# Nanobody variants against a bacterial UPF0235 protein

The target is the bacterial UPF0235 protein ACD_30C00047G0016.

Target sequence: MKISVSAKPKSKKEFIKKLKDFSYSVAVKEEAKEGRANEAVIKALSEYFNIPKSEIKIVTGLSFKQKIIELPLTEKEIKEIEDSKILQPRLIP

Starting nanobody, numbered sequentially along the chain: QVQLQESGGGLVQAGGSLRLSCTTSGWIFKLFVDSWFRQAPGEEREFVGEIRLSDGTTRYADSVKGRFTISRDNAKNTFYLQMNSLKTEDTAVYYCARGYRRRPYGNAEYYFPWGQGTQVTVSS

In silico complex, binder last:
């Protein structure tokens, strides 16, 4: 399904913040040049959702901060992932 | 974010046994599977088997059925590959990986993240 992403290039810290259902702010350290910020956004989403980078596609907004991104996940699965992250304590290795 | 780390690799004689471990960390999700792959030199990663986190259901590649067993210790966030009746053709780097159970299983493209790998060498 498609999610809305507000990209923040050249951030001091990398993070993902859920703004509302299916809408995220993604801060990356990379500049918005030569596709580096876009690659970093894809990497951050890959780690956040536990999916391979190759399955994440920028559908619109390649040159803009506001992007539509296709994920290999259903609406129900995204909601369940978010609930799982909230309800489970962080495991210490 | 989820991290995986293998241990327990080594040298073993054909016919022998070896147990690999994969320690997982990070968030847990009911649709996850914990999987073992292996890669011999010059070959692509080959599916070995996996275990569902939700109910412990296992599945195996035909080449290892009856010889390899996967189990999980939920309290330790660790899953295992027990390898019995080892053959020289089992020689490979063994990787643990995480996937989603609804995805096509056995295709390495759909697994993320991966461990670093542990070498298993079976001598004749």
């Amino acid at each position: 399904m498609k999610i809305s992403v507000s990209a923040k290039p050249k951030s001091k810290k990398e993070f993902i913040k859920k703004l509302k259902d299916f809408s995220y702010s993604v801060a990356v350290k990379e500049e918005a040049k030569e596709g580096r910020a876009n690659e970093a956004v894809i990497k951050a989403l890959s780690e956040y959702f536990n999916i391979p980078k190759s399955e994440i596609k920028i559908v619109t907004g390649l040159s803009f901060k506001q992007k539509i991104i296709e994920l290999p996940l259903t609406e129900k699965e995204i909601k369940e992932i978010e609930d799982s992250k909230i309800l489970q304590p962080r495991l210490i290795p | 974010q989820v991290q995986l780390q293998e241990s327990g690799g080594g040298l073993v004689q054909a016919g022998g046994s070896l147990r690999l471990s994969c320690t997982t960390s990070g968030w847990i999700f009911k649709l996850f599977v914990d999987s073992w792959f292996r890669q011999a030199p010059g070959e692509e990663r080959e599916f070995v088997g996996e275990i569902r986190l939700s109910d412990g259901t296992t599945r195996y590649a035909d080449s290892v059925k009856g010889r390899f067993t996967i189990s999980r210790d939920n309290a330790k966030n660790t899953f295992y590959l027990q390898m019995n009746s080892l053959k020289t053709e089992d020689t490979a780097v063994y990787y643990c990986a995480r996937g989603y159970r609804r995805r096509p299983y056995g295709n390495a493209e759909y697994y993320f993240p991966w461990g670093q790998g542990t070498q298993v060498t079976v001598s004749s």

Nothing here rests on a binding measurement; every structure and every outcome is predicted.

## F32->Y

Swapping the binder's F32, in CDR1, for tyrosine is expected to give a weaker binder. F32 rests against the target's N50, whereas the variant cannot be placed reliably on the target. The added hydroxyl may be hard to accommodate there. The starting design remains the current lead.

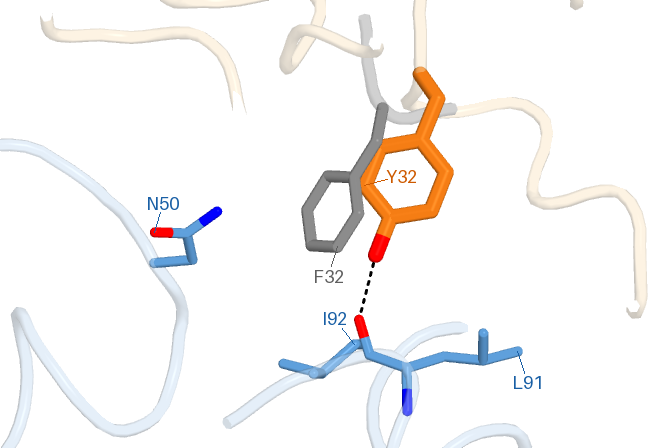
F32->Y near the target's N50, L91 and I92, with the old side chain gray, the new one orange and target residues blue. Dashes in these pictures mark polar contacts in a single prediction; some don't hold up in repeat predictions, and the text doesn't count them.

## W27->Q

With W27->Q in CDR1, the nanobody is expected to be a weaker binder. The tryptophan lies across the target's N50 and helix residues I81, S84 and K85. The variant has no dependable bound structure, but a flexible, polar glutamine probably cannot cover that surface as a broad ring does.

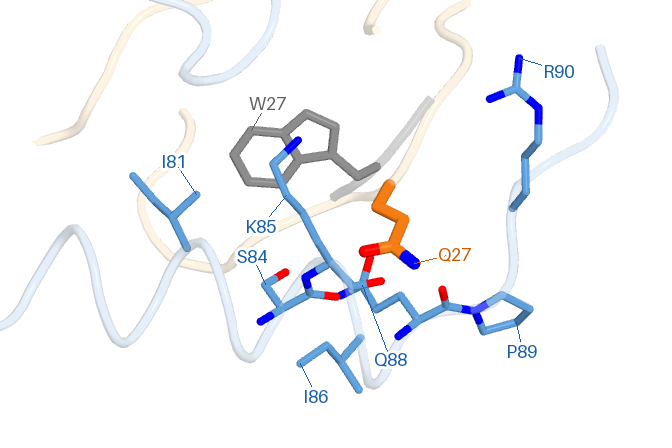
W27->Q, laid onto the earlier design's pose, near the target's I81, S84 and K85.

## R102->L + R103->G

Together, the CDR3 swaps R102->L + R103->G are expected to make a weaker binder. In the current lead, R102 forms a salt bridge with the target's E77, while R103 pairs with its E55 and touches its P72. The variant's placement is uncertain. Losing positive charge beside acidic residues is a plausible cost, though neither swap can be blamed individually.

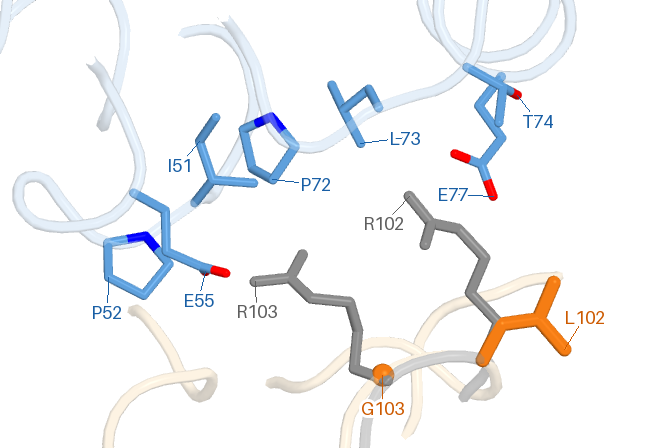
R102->L + R103->G, laid onto the earlier design's pose, near the target's E55, P72 and E77.

## F112->W

The variant carrying F112->W in CDR3 is expected to be a weaker binder. F112 fits against the target's E47, N50, I51 and P52, and its backbone hydrogen-bonds to N50. No trustworthy arrangement emerges with tryptophan, whose double ring may be too bulky for this site.

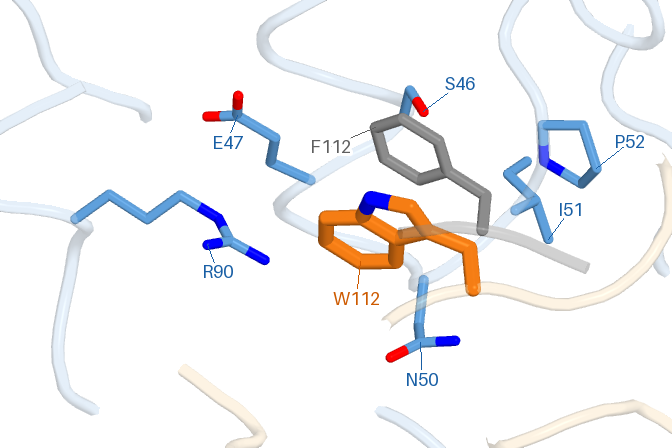
F112->W beside the target's E47, N50, I51 and P52.

## W27->D

An aspartate in place of the binder's W27 is expected to yield a weaker binder. The model cannot settle how this variant sits. Like glutamine, aspartate gives up the ring that covers the target's I81 and its neighbors, and a possible attraction to the target's K85 seems unable to compensate.

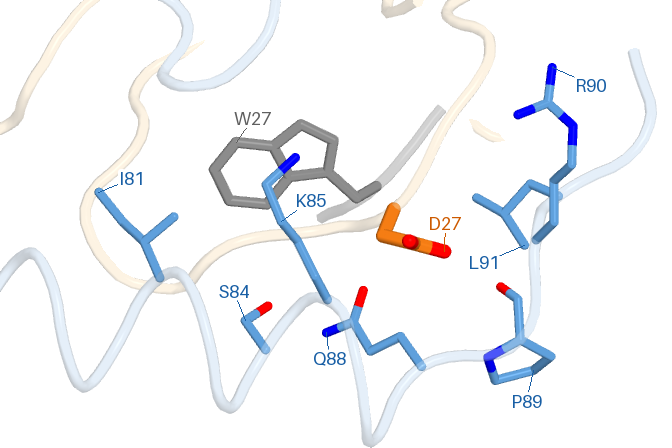
W27->D, laid onto the earlier design's pose, near the target's I81, S84 and K85.

## E109->Y

For E109->Y in CDR3, the expectation is a weaker binder. E109 only grazes the target's P52 and E55, and the variant has no reliable placement, so the contacts do not explain the loss. The starting design is still the current lead.

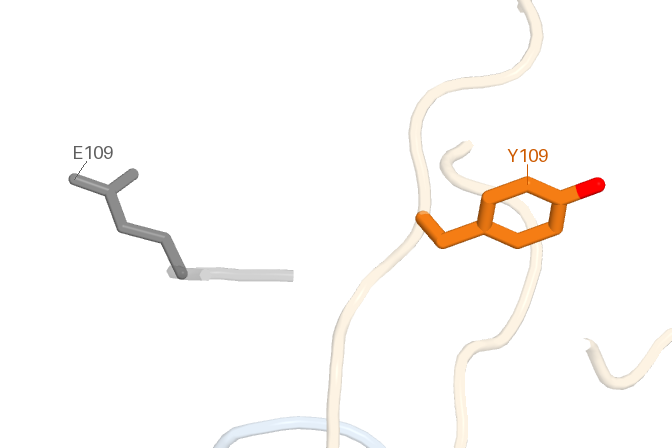
E109->Y, laid onto the earlier design's pose, with no target residue close enough to draw.

## E109->K

Lysine at the same position, E109->K, is expected to make a stronger binder, and this variant becomes the current lead. K109 merely brushes the target's P52. Elsewhere, the binder's R103 trades its salt bridge to the target's E55 for one to E77 and stops packing against P72, while the binder's L31 loses contact with E77.

Because tyrosine also removes the acid without helping, the benefit may come from adding positive charge near an acidic surface, or from the accompanying rearrangement.

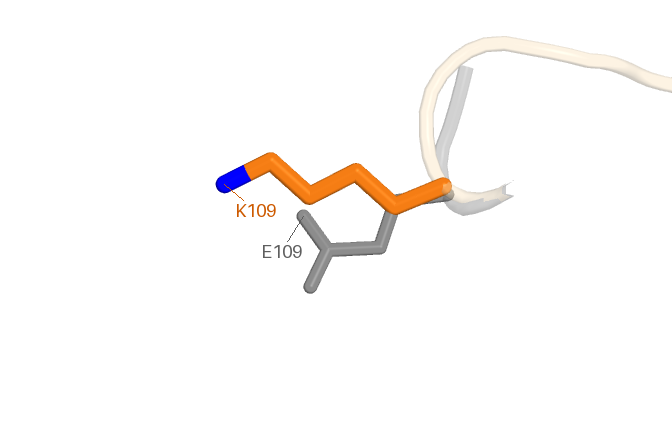
E109->K, with no target residue close enough to draw.

## I28->Y + R103->M

Combining I28->Y in CDR1 with R103->M in CDR3 is expected to produce a stronger binder, and both swaps are carried forward. The binder's position 28 keeps its backbone hydrogen bonds to the target's S84 and Q88.

R103 had a salt bridge to the target's E77 and a hydrogen bond to the backbone of its P72. M103 instead lies against P72, a suitably nonpolar partner, while the binder's R102 takes over the hydrogen bond and still pairs with E77. This division of labor may help, but this variant alone cannot separate the swaps.

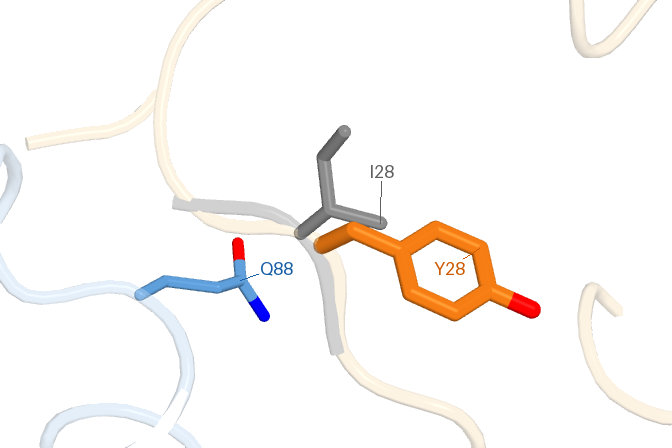
The I28->Y swap beside the target's Q88.

## Y28->I

Reverting CDR1 with Y28->I is expected to leave binding about the same, so the current lead keeps Y28. The backbone hydrogen bonds to the target's S84 and Q88 give way to a faint contact with S84, apparently at little cost. Since this variant retains M103, it points to R103->M as the main source of the preceding gain.

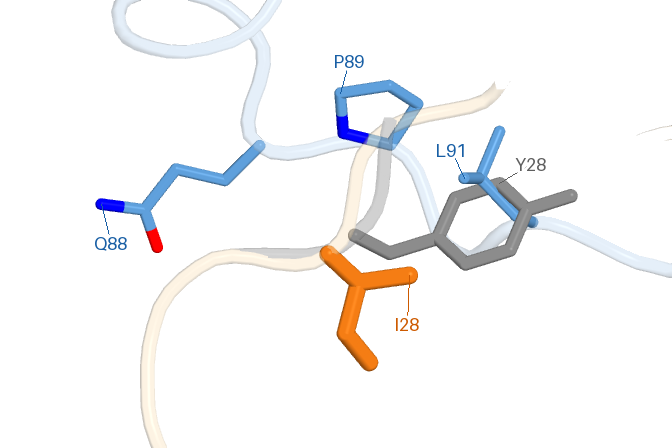
Y28->I near the target's Q88, P89 and L91.

## R102->G

With R102->G in CDR3, the design is expected to be a far weaker binder. R102 lies along the target's E77, forms a salt bridge with it and hydrogen-bonds to the backbone of the target's P72. The variant cannot be positioned with confidence. Glycine has no side chain to do these jobs and may also loosen the loop, which would account for so large a drop.

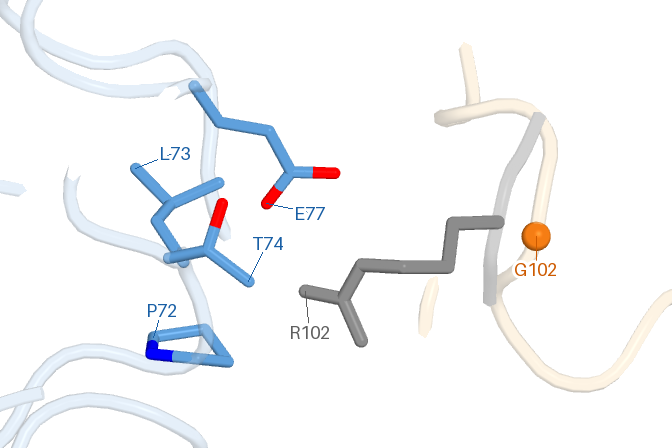
R102->G beside the target's P72, L73, T74 and E77.

## K30->N

The CDR1 swap K30->N is expected to result in a weaker binder. K30 forms a salt bridge with the target's E80, while the shorter, neutral asparagine holds no lasting contact. The binder's L31 gains contacts with the target's E77 and E80, but its W27 loses N50 and a hydrogen bond to S84, and its F29 loses E80. The cost may therefore reflect a wider shift of the loop.

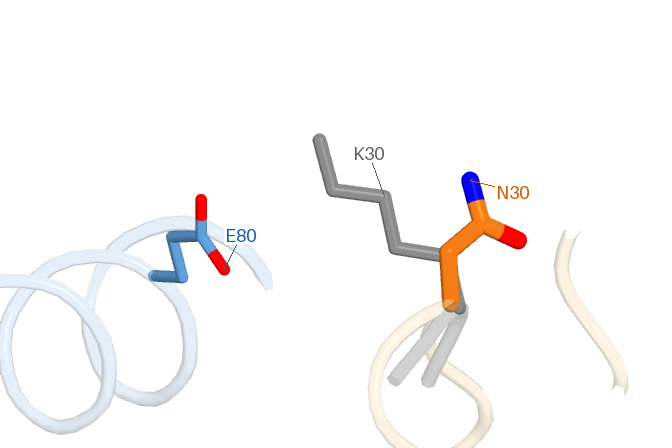
K30->N beside the target's E80.

## G26->V + W27->I

Making G26->V + W27->I together in CDR1 is expected to give a far weaker binder. G26 only skims the target's L91, while W27 covers its N50, I81 and K85 and hydrogen-bonds to its S84. The variant's bound arrangement is unresolved. Valine may restrict a bend that glycine allows, and isoleucine lacks a flat ring; either or both could be responsible.

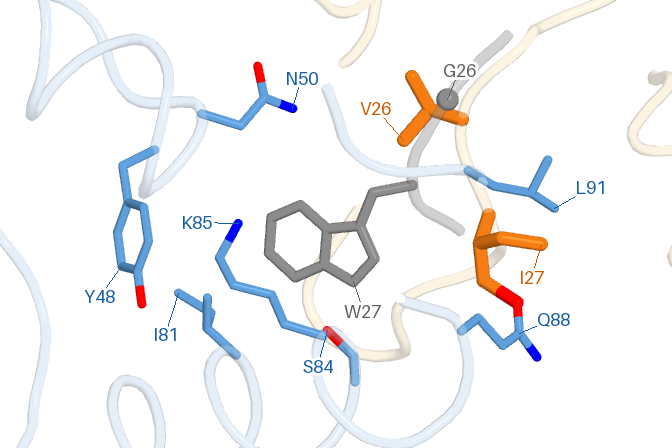
G26->V + W27->I near the target's N50, I81, S84, K85 and L91.

## F112->Y

The CDR3 variant F112->Y is expected to be a comparable binder, and the current lead keeps F112. Tyrosine preserves the contacts with the target's N50, I51 and P52, though not E47. The salt bridge from the binder's K30 to the target's E80 also disappears. Set beside the tryptophan result, this suggests that a single aromatic ring fits here, with or without a hydroxyl.

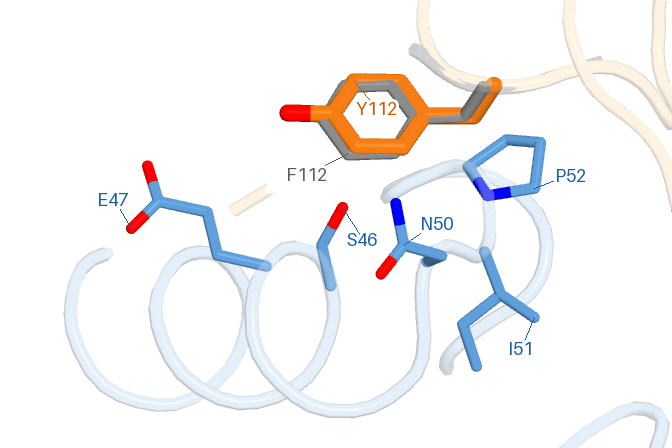
F112->Y beside the target's E47, N50, I51 and P52.

## F29->T

After F29->T in CDR1, the nanobody is expected to be a stronger binder, and it becomes the current lead. F29 presses against the target's helix at E80, I81 and S84, whereas T29 hardly reaches E80 and S84.

Neighboring binder residues adjust. W27 gains contact with the target's F49 and loses its hydrogen bond to S84, Y28 settles against the target's Q88, and K30 rests on the target's E80 without the salt bridge. A smaller residue may let the rest of the loop sit better, even while touching less itself.

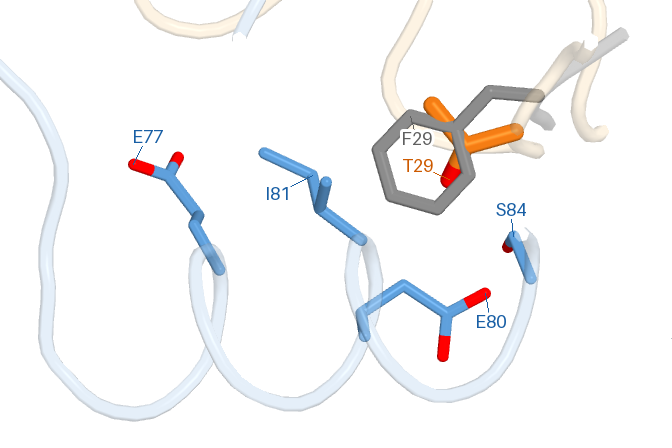
F29->T near the target's E77, E80, I81 and S84.

## L31->Y

Replacing L31 in CDR1 with tyrosine is expected to make a weaker binder, so leucine stays. Both side chains contact the target's E77 and E80, and the differences lie elsewhere. The binder's Y28 leaves the target's Q88 for S84 and R90, its K30 loses E80, and its F112 gains a backbone hydrogen bond to N50. The larger ring may displace CDR1, though these mixed changes give no clear explanation.

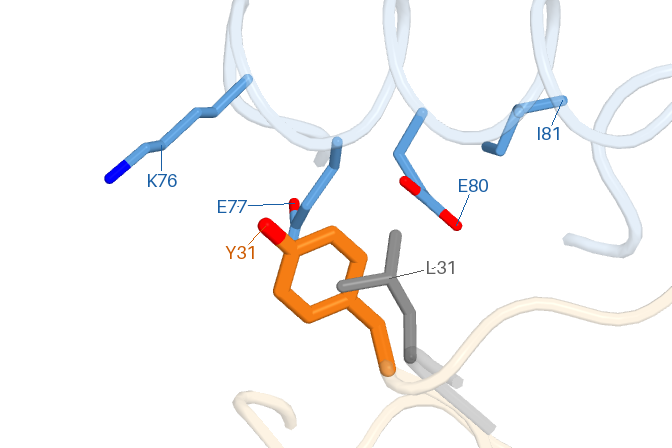
L31->Y near the target's K76, E77, E80 and I81.

## W27->F + Y28->I

The paired CDR1 swaps W27->F + Y28->I are expected to give a binder of similar strength, and the current lead is unchanged. F27 keeps tryptophan's contacts with the target's N50, I81 and K85 but misses F49. I28 gives up the hydrogen bond and packing with the target's Q88, only brushing it and S84. Given the glutamine and aspartate results, an aromatic face seems to be what matters at position 27.

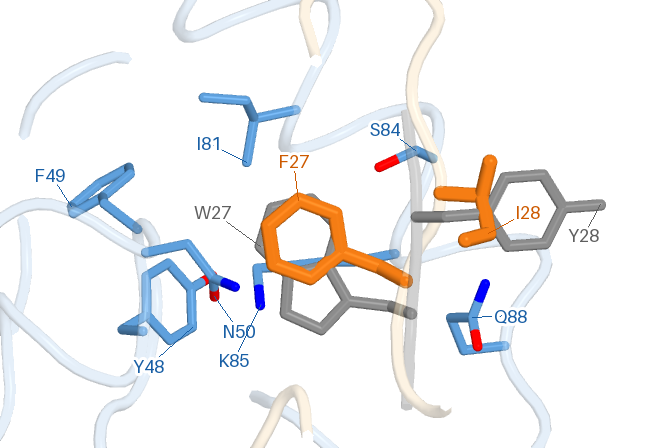
W27->F + Y28->I near the target's F49, N50, I81, K85 and Q88.

## The design with I28->Y + F29->T + R103->M + E109->K

The best design overall carries I28->Y + F29->T + R103->M + E109->K. It is expected to be a far stronger binder than the starting nanobody, and its interface is predicted with moderate confidence.

Final sequence: QVQLQESGGGLVQAGGSLRLSCTTSGWYTKLFVDSWFRQAPGEEREFVGEIRLSDGTTRYADSVKGRFTISRDNAKNTFYLQMNSLKTEDTAVYYCARGYRRMPYGNAKYYFPWGQGTQVTVSS

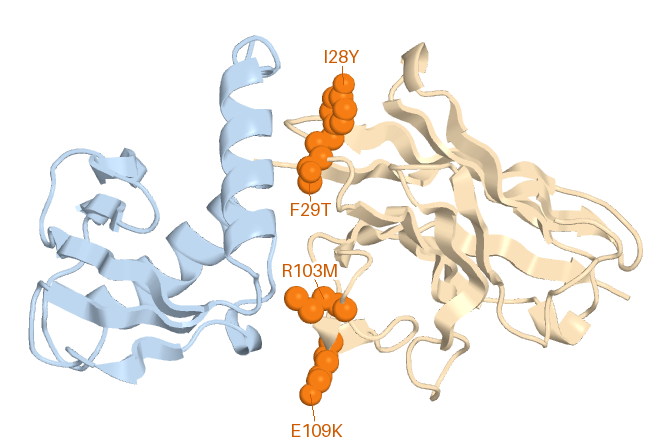
The whole final complex, with the target pale blue, the binder pale orange and side chains that differ from the start as orange spheres.

## What this target wants from a binder

The predictions favor aromatic side chains around the target's N50, I51 and I81: tryptophan or probably phenylalanine at binder position 27, phenylalanine at 32, and phenylalanine or tyrosine at 112. The binder's Y100 hydrogen-bonds to the backbone of the target's F49, and its Y110 lies against E55, but neither is varied here.

Toward the target's acidic E77 and E80, they favor arginine at binder position 102, lysine at 30 and leucine at 31. They also prefer methionine at 103 against the target's P72, a small threonine at 29 and a positive lysine at 109, at the interface's edge. Position 28 accepts tyrosine or isoleucine.

The predictions argue against glutamine or aspartate at binder position 27, G26->V + W27->I together, glycine at 102, asparagine at 30, tryptophan at 112, and tyrosine at 31, 32 or 109.